# Shaping a nanobody against a histidine phosphatase family protein

The starting design is a 119-residue nanobody (VHH), and its target is a bacterial histidine phosphatase family protein.

Target sequence: MKQLYLIRHAKSSWKEAGLRDFDRPLNPRGETDAPLVGSWLHQQGILPDAIISSPANRAITTAQKIAAQVNFPPEQIIREPEIYEADVETLFQIIRFLDDGAQTIFLVGHNPGFTQLANYLAAGQVTGNIPTCGVVALQFPVASWRKISPHSGELLWYCTPKQLKK

Starting nanobody: QVQLAETGGGLVQPGGARTLSCAASESLLGFLRLGWYRQAPGKPRELVAEISFSGSTKYGDSLKGRFTISRDNAANTVNLQMNNLAPEDTALYYCNASRFKTSEIEHYWGQGTQVTVSS

Backbone model:
Amino acid sequence: MKQLYLIRHAKSSWKEAGLRDFDRPLNPRGETDAPLVGSWLHQQGILPDAIISSPANRAITTAQKIAAQVNFPPEQIIREPEIYEADVETLFQIIRFLDDGAQTIFLVGHNPGFTQLANYLAAGQVTGNIPTCGVVALQFPVASWRKISPHSGELLWYCTPKQLKK
Amino acid sequence: QVQLAETGGGLVQPGGARTLSCAASESLLGFLRLGWYRQAPGKPRELVAEISFSGSTKYGDSLKGRFTISRDNAANTVNLQMNNLAPEDTALYYCNASRFKTSEIEHYWGQGTQVTVSS
Repeated sequence: MKQLYLIRHAKSSWKEAGLRDFDRPLNPRGETDAPLVGSWLHQQGILPDAIISSPANRAITTAQKIAAQVNFPPEQIIREPEIYEADVETLFQIIRFLDDGAQTIFLVGHNPGFTQLANYLAAGQVTGNIPTCGVVALQFPVASWRKISPHSGELLWYCTPKQLKK
Repeated sequence: QVQLAETGGGLVQPGGARTLSCAASESLLGFLRLGWYRQAPGKPRELVAEISFSGSTKYGDSLKGRFTISRDNAANTVNLQMNNLAPEDTALYYCNASRFKTSEIEHYWGQGTQVTVSS
């Protein structure tokens, strides 16, 4: 059994004129939402074997804040440049490269690719849009990440910071 | 075990050209990135060029334009074309391949091939 947690980065700032998109930081809401989501994952007993993130500032910062809450060593977060602004086909190939020694994986990245990827992997449509710091949990009845196929993932659940604040 | 074997090194005249080749014991399709690094005497190992599974390339500072990385999936080789070689390019050149492990990206290294540009 393989479990994949698709996590869109937390809310970022648009205030910094002249910054590259890659370097945009989290805004105050994103700084709050990332540890909130991480704390909830920990409370549910969800522990990743690996965390793989886009290296863009907003994504890696989200991953680090979630890692802290689930007691995952931040130096073990894998930064994967190909996730940044990736389309669905590139993201799908990344997933098929994942190490089979990891059963539960957190993948941190960006829309629209992550929303499209969720709907591509799940047996049915998950959502029209994953909001910032939203989490889609998928399970695949396979022994190897290379064996996942489109539309074969069972949606375990889908969670957003808005839902957690209620 | 992943084995990488470099060929094409040797003595080169200044301004000359040379192609390095790296043969892999496994399919190149199983790696996230393939690359070339070099180490000159008394210096740290440095990136020369890399190519990702998607075809994206990255080069060491000021090497782009002189050096070109390519991959041949059918021949299972990754190649480095080096042009306009200078004495500063004298180094041991290593092939590198990488893939995911649970907690890291794991790197595999060849034994290296010496390129010597005569002064």

Residues are numbered sequentially along each chain, without an antibody scheme. All structures and binding effects here are computed predictions, not laboratory findings.

All three binding loops reach the target. In CDR1, Leu32 rests against the target's Phe97, and Arg33 forms a salt bridge with its Glu80. In CDR2, Ser52 and Ser54 hydrogen-bond to the target's Glu82, while Phe53 lies across its helical residues Glu82, Thr90, Gln93, Ile94 and Phe97.

In CDR3, Phe100 sits among the target's Ile52, Ile78, Glu80, Ile94, Phe97 and Leu98. Thr102 hydrogen-bonds to the target's Asp99, and Ser103 and Ile105 meet its Gln76 and Ile78, respectively. Each round edits the current lead, initially this design, and is compared with it.

## Round 1

What does phenylalanine in place of Leu32 do in CDR1?

Result: The modelled interaction gets much weaker. Leucine fits against the target's Phe97, whereas the variant has no reliable placement. A rigid ring may be too bulky here, so leucine stays.

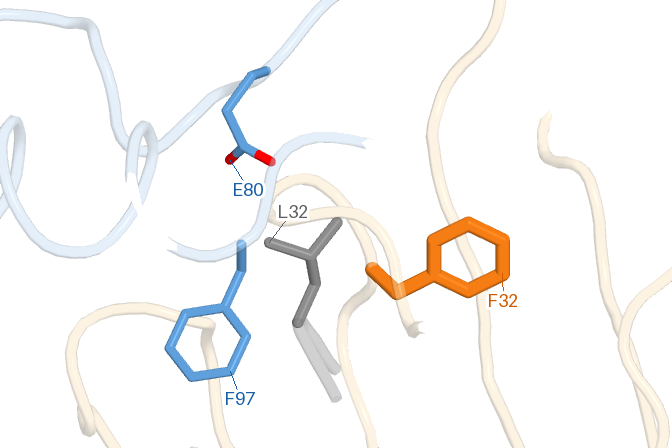
Phenylalanine in place of Leu32 near the target's Glu80 and Phe97, with the old side chain gray, the new one orange and target residues blue. Each close-up shows one of several predicted models, with close polar atoms joined by dashes; the description keeps to bonds found in a majority of the models.

## Round 2

How does lysine in place of Arg33 fare in CDR1?

Result: The edit greatly weakens the modelled interaction and is dropped. Arginine's salt bridge to the target's Glu80 disappears, and lysine only grazes Glu80 and Pro81. The charge is unchanged, so arginine's reach and broad hydrogen-bonding tip probably matter.

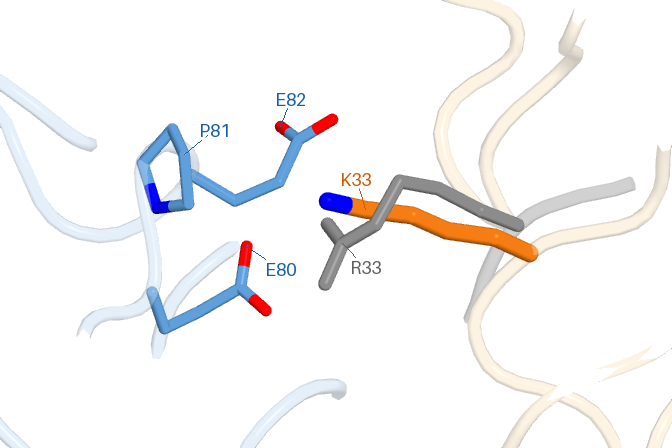
Lysine in place of Arg33, with the target's Glu80, Pro81 and Glu82.

## Round 3

What follows from valine in place of Thr102 in CDR3?

Result: The modelled interaction gets stronger, and this variant becomes the current lead. Valine gives up threonine's side-chain hydrogen bond to the target's Asp99, keeps the backbone one and adds contact with its Gly101. The binder's Ser103 shifts its packing from the target's Gln76 to Ala50. A close nonpolar fit seems worth more here than the hydroxyl.

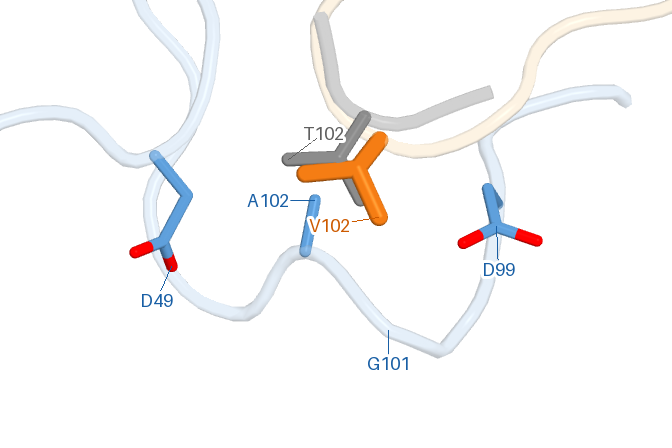
Valine in place of Thr102, with the target's Asp49, Asp99, Gly101 and Ala102.

## Round 4

What happens with valine in place of Phe31, tryptophan in place of Phe53, leucine in place of Ser103 and phenylalanine in place of Ile105?

Result: A much weaker modelled interaction rules this set out. In the current lead, Phe31 brushes the target's Phe97, while Phe53, Ser103 and Ile105 all fit against the target. Enlarging those three may crowd the interface, but the variant cannot be placed dependably and no single edit can be blamed.

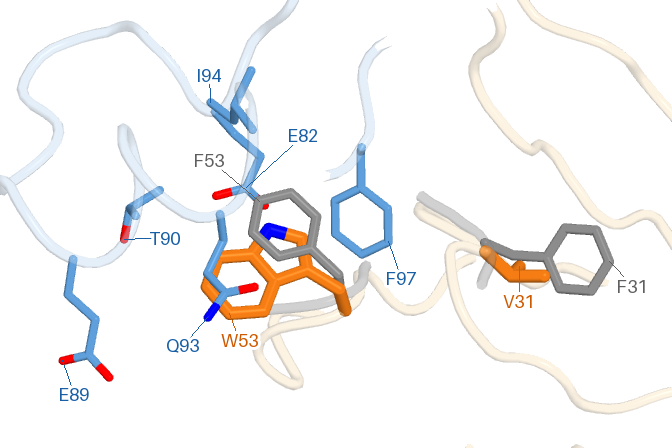
Tryptophan in place of Phe53 and valine in place of Phe31, overlaid on the earlier pose near the target's Gln93, Ile94 and Phe97.

## Round 5

What does phenylalanine in place of Leu29 do in CDR1?

Result: The modelled interaction weakens sharply, so leucine remains. Leu29 has only a glancing contact with the target's Phe97, yet the variant finds no convincing position. The contacts do not explain this, though leucine may help shape the loop.

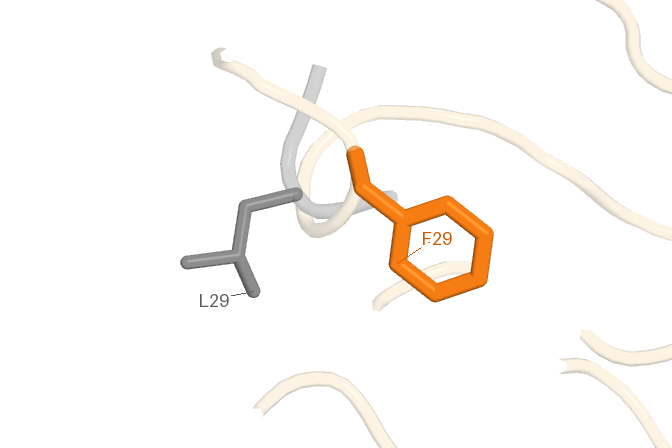
Phenylalanine in place of Leu29, overlaid on the earlier pose, with no target residue close enough to draw.

## Round 6

How does alanine in place of Ser103 fare in CDR3?

Result: The modelled interaction is about unchanged, and the current lead keeps serine. Serine contacts the target's Ala50 and hydrogen-bonds to its Gln76, while alanine only skims these and their neighbours. The hydrogen bond apparently contributes little.

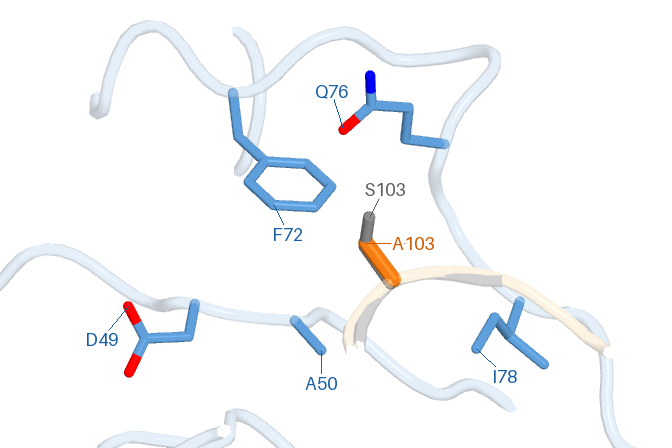
Alanine in place of Ser103, with the target's Asp49, Ala50, Phe72, Gln76 and Ile78.

## Round 7

What comes of tyrosine in place of Ser52 in CDR2?

Result: The modelled interaction becomes far weaker, and the edit is set aside. Tyrosine still touches the target's Glu82 but loses serine's hydrogen bond to it, while the binder's Val102 gains contact with the target's Asp49. The long ring probably holds its hydroxyl in the wrong place for the glutamate.

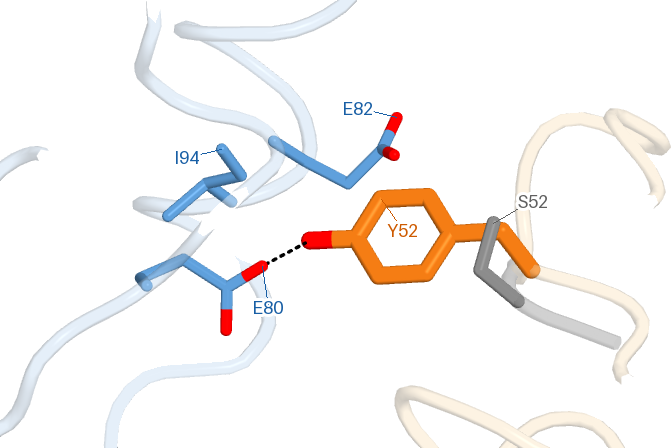
Tyrosine in place of Ser52, with the target's Glu80, Glu82 and Ile94.

## Round 8

What does tryptophan in place of Ser54 do in CDR2?

Result: It weakens the modelled interaction and is not kept. Tryptophan retains a hydrogen bond to the target's Glu82 and spreads over its Thr90, Gln93 and Ile94. However, the binder's Ser52 loses its bond to Glu82, and Phe53 loses contact with Glu82 and Thr90. Crowding these neighbours seems to outweigh the gains, which include a salt bridge from the binder's Lys101 to the target's Asp99.

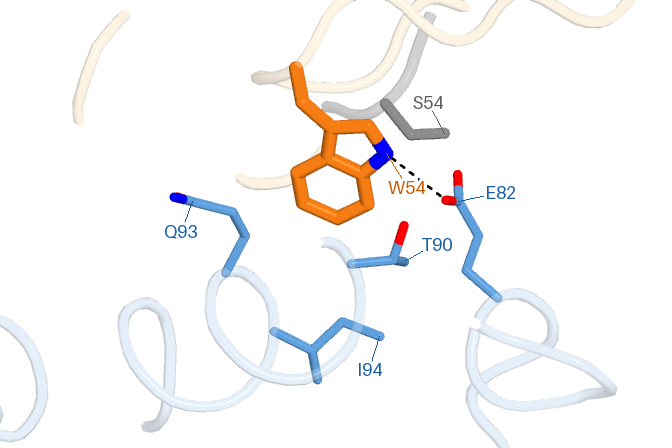
Tryptophan in place of Ser54, with the target's Glu82, Thr90, Gln93 and Ile94.

## Round 9

What happens with histidine in place of Phe53 in CDR2?

Result: The modelled interaction gets weaker, so phenylalanine stays. The smaller, more polar ring keeps the target's Gln93 and Phe97 but leaves its Glu82, Thr90 and Ile94, suggesting that this patch suits a broad hydrophobic ring. The binder's Ser54 and Ser103 also lose hydrogen bonds, although the backbone of Leu29 gains one to the target's Arg146.

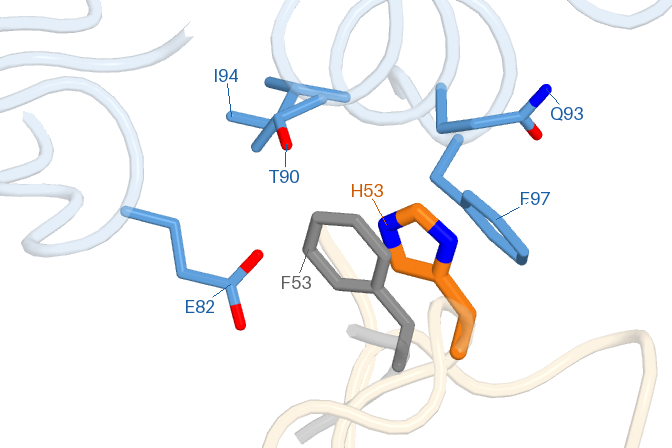
Histidine in place of Phe53, with the target's Glu82, Thr90, Gln93, Ile94 and Phe97.

## Round 10

What follows from serine in place of Arg33, histidine in place of Ser54, proline in place of Val102 and leucine in place of Ser103?

Result: Together they make the modelled interaction much weaker, and none is kept. The variant's placement is uncertain. Serine cannot reproduce the salt bridge to the target's Glu80, and proline lacks a backbone NH, which may break the bond to its Asp99. These are plausible causes, but the four effects cannot be separated.

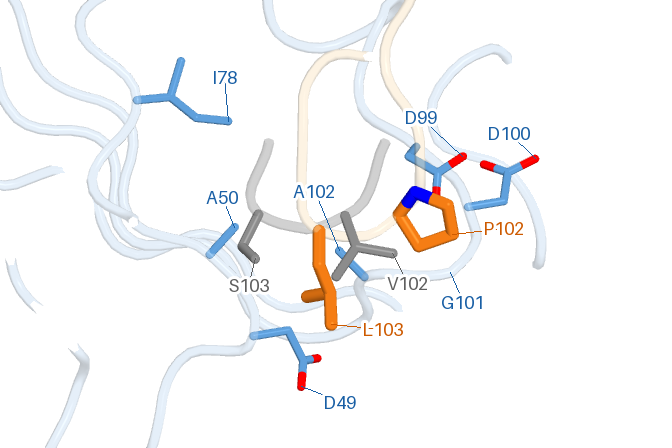
Proline in place of Val102 and leucine in place of Ser103, overlaid on the earlier pose near the target's Ala50, Asp99 and Gly101.

## Round 11

How does the binder fare with asparagine in place of Ser52, arginine in place of Phe53, arginine in place of Val102 and methionine in place of Glu104?

Result: The modelled interaction is far weaker, leaving the current lead unchanged. No trustworthy pose emerges. Long, charged arginines replace nonpolar contacts with the target's Ile94, Phe97 and Gly101, and the serine bonded to its Glu82 is gone. Glu104 only brushes the target's Ile78, so its replacement seems a less likely cause, though no edit is isolated.

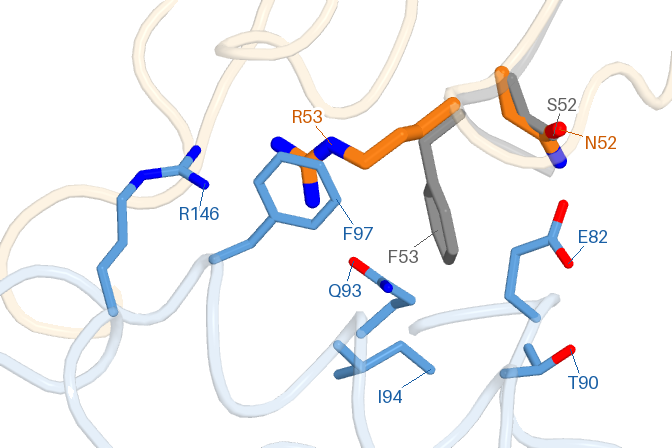
Arginine in place of Phe53 and asparagine in place of Ser52, overlaid on the earlier pose near the target's Glu82, Ile94 and Phe97.

## Round 12

What does threonine in place of Ser54 do in CDR2?

Result: The edit strengthens the modelled interaction and joins Val102 in the current lead. Threonine keeps the hydrogen bond to the target's Glu82 and also nestles against that residue. Its extra methyl group may improve the fit in this setting, without tryptophan's crowding.

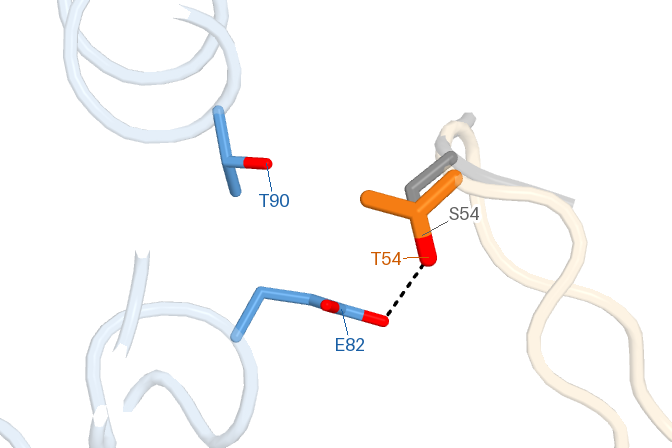
Threonine in place of Ser54, with the target's Glu82 and Thr90.

## Round 13

What comes of tyrosine in place of Leu32 in CDR1?

Result: The modelled interaction gets much weaker, and leucine is retained. As with phenylalanine, a defined contact with the target's Phe97 gives way to an unreliable pose. The two outcomes suggest there is too little room for an aromatic ring.

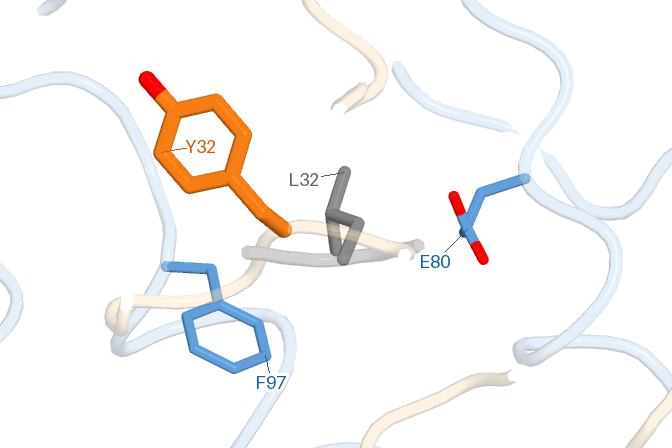
Tyrosine in place of Leu32, overlaid on the earlier pose near the target's Glu80 and Phe97.

## Round 14

What happens with threonine in place of Phe100 in CDR3?

Result: The edit leaves the modelled interaction far weaker and is discarded. Phenylalanine fills a hydrophobic patch formed by the target's Ile52, Ile78, Ile94, Phe97 and Leu98. Threonine is probably too small and polar to cover it, and the variant has no dependable placement.

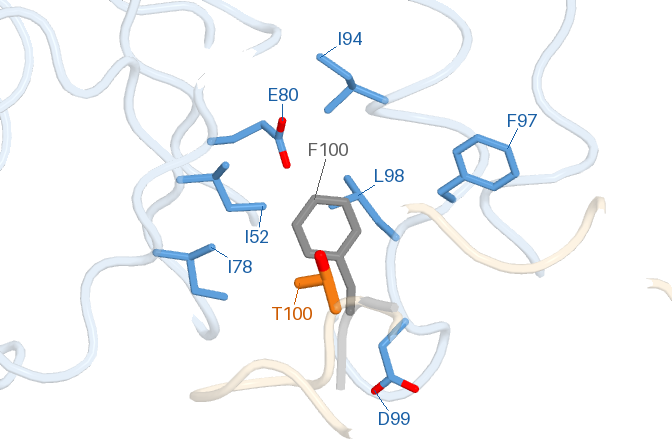
Threonine in place of Phe100, with the target's Ile52, Ile78, Ile94, Phe97 and Leu98.

## Round 15

How does histidine in place of Ile105 fare in CDR3?

Result: The modelled interaction weakens greatly, so isoleucine stays. Histidine keeps contact with the target's Ile78 and adds a hydrogen bond to its Glu80. Meanwhile, the binder's Ser103 loses contact with the target's Ala50 and its bond to Gln76. A polar ring may suit Ile78 poorly, but the contacts do not fully explain so large a drop.

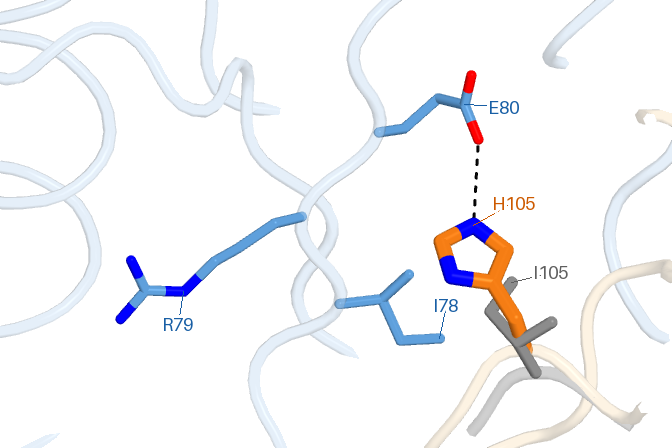
Histidine in place of Ile105, with the target's Ile78, Arg79 and Glu80.

## Round 16

What follows from aspartate in place of Gly30, isoleucine in place of Leu32, tyrosine in place of Phe100 and leucine in place of Glu104?

Result: The modelled interaction gets stronger, and all four enter the current lead. In CDR1, Asp30 forms a salt bridge with the target's Arg146, which glycine only grazes, and Ile32 preserves the contact with its Phe97.

In CDR3, Tyr100 loses the target's Ile52 but keeps the rest of the hydrophobic patch and hydrogen-bonds to its Glu80. Leu104 stays peripheral, and Ser103 gains contact with the target's Phe72. The new polar links may help, but no edit can be credited alone.

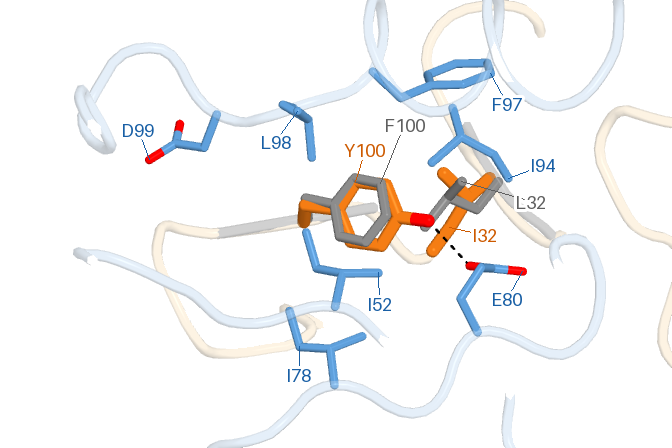
Tyrosine in place of Phe100 and isoleucine in place of Leu32, with the target's Ile78, Glu80, Ile94, Phe97 and Leu98.

## Round 17

What does threonine in place of Tyr100 do in CDR3?

Result: A far weaker modelled interaction means tyrosine remains. The variant cannot be positioned reliably. Threonine has a hydroxyl too, but probably neither reaches the target's Glu80 nor covers the hydrophobic patch as a ring does.

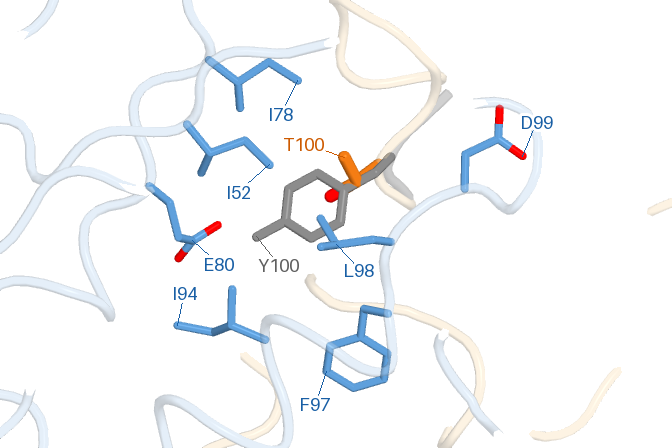
Threonine in place of Tyr100, with the target's Ile78, Glu80, Ile94, Phe97 and Leu98.

## Round 18

What happens with serine in place of Thr54 in CDR2?

Result: The modelled interaction holds about steady, and the current lead keeps threonine. Serine retains the hydrogen bond to the target's Glu82 without the extra packing, and the binder's Ser103 loses contact with the target's Phe72. Threonine's earlier advantage may therefore depend on the surrounding sequence.

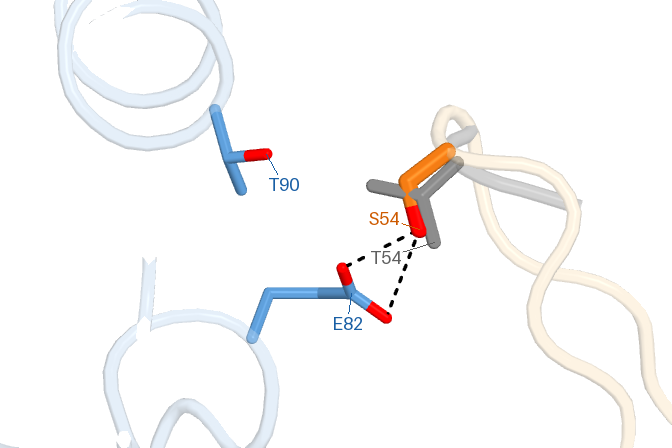
Serine in place of Thr54, with the target's Glu82 and Thr90.

## What does this target want from a binder?

The best design comes from round 16 and carries Asp30, Ile32, Thr54, Tyr100, Val102 and Leu104. Its modelled interaction is much stronger than the starting design's, and its interface is predicted with confidence.

Final nanobody: QVQLAETGGGLVQPGGARTLSCAASESLLDFIRLGWYRQAPGKPRELVAEISFTGSTKYGDSLKGRFTISRDNAANTVNLQMNNLAPEDTALYYCNASRYKVSLIEHYWGQGTQVTVSS

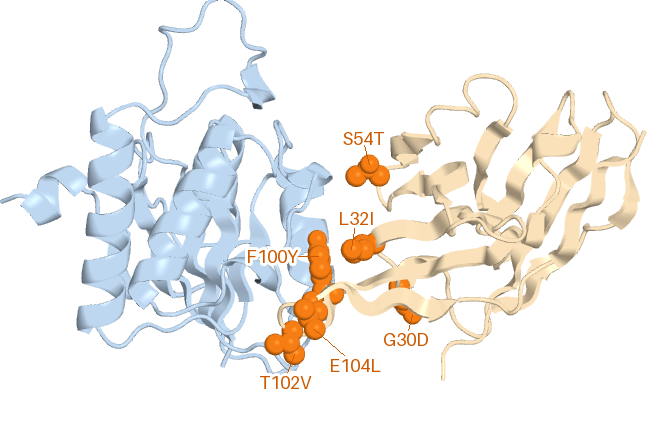
The final complex, with the target pale blue, the binder pale orange and side chains that differ from the start as orange spheres.

The predictions favor aromatic rings at binder positions 53 and 100, covering the target's hydrophobic surface around Ile94 and Phe97. Phenylalanine suits 53, and phenylalanine or tyrosine suits 100. Branched aliphatic side chains support them: leucine or isoleucine at 32, valine at 102 and isoleucine at 105.

For the target's acidic residues, they favor arginine at 33 facing Glu80, small hydroxyl side chains at 52 and 54 facing Glu82, and a backbone hydrogen bond from 102 to Asp99. The binder's Ser56 also bonds to Glu82 in the final model. Aspartate at 30 complements the target's Arg146, though its benefit is not tested alone, and binder position 103 accepts serine or alanine.

The predictions argue against bulky rings at binder positions 29, 32, 52 and 54, histidine at 53 or 105, lysine at 33 and threonine at 100. They favor new contacts that leave the fit of neighbouring residues intact.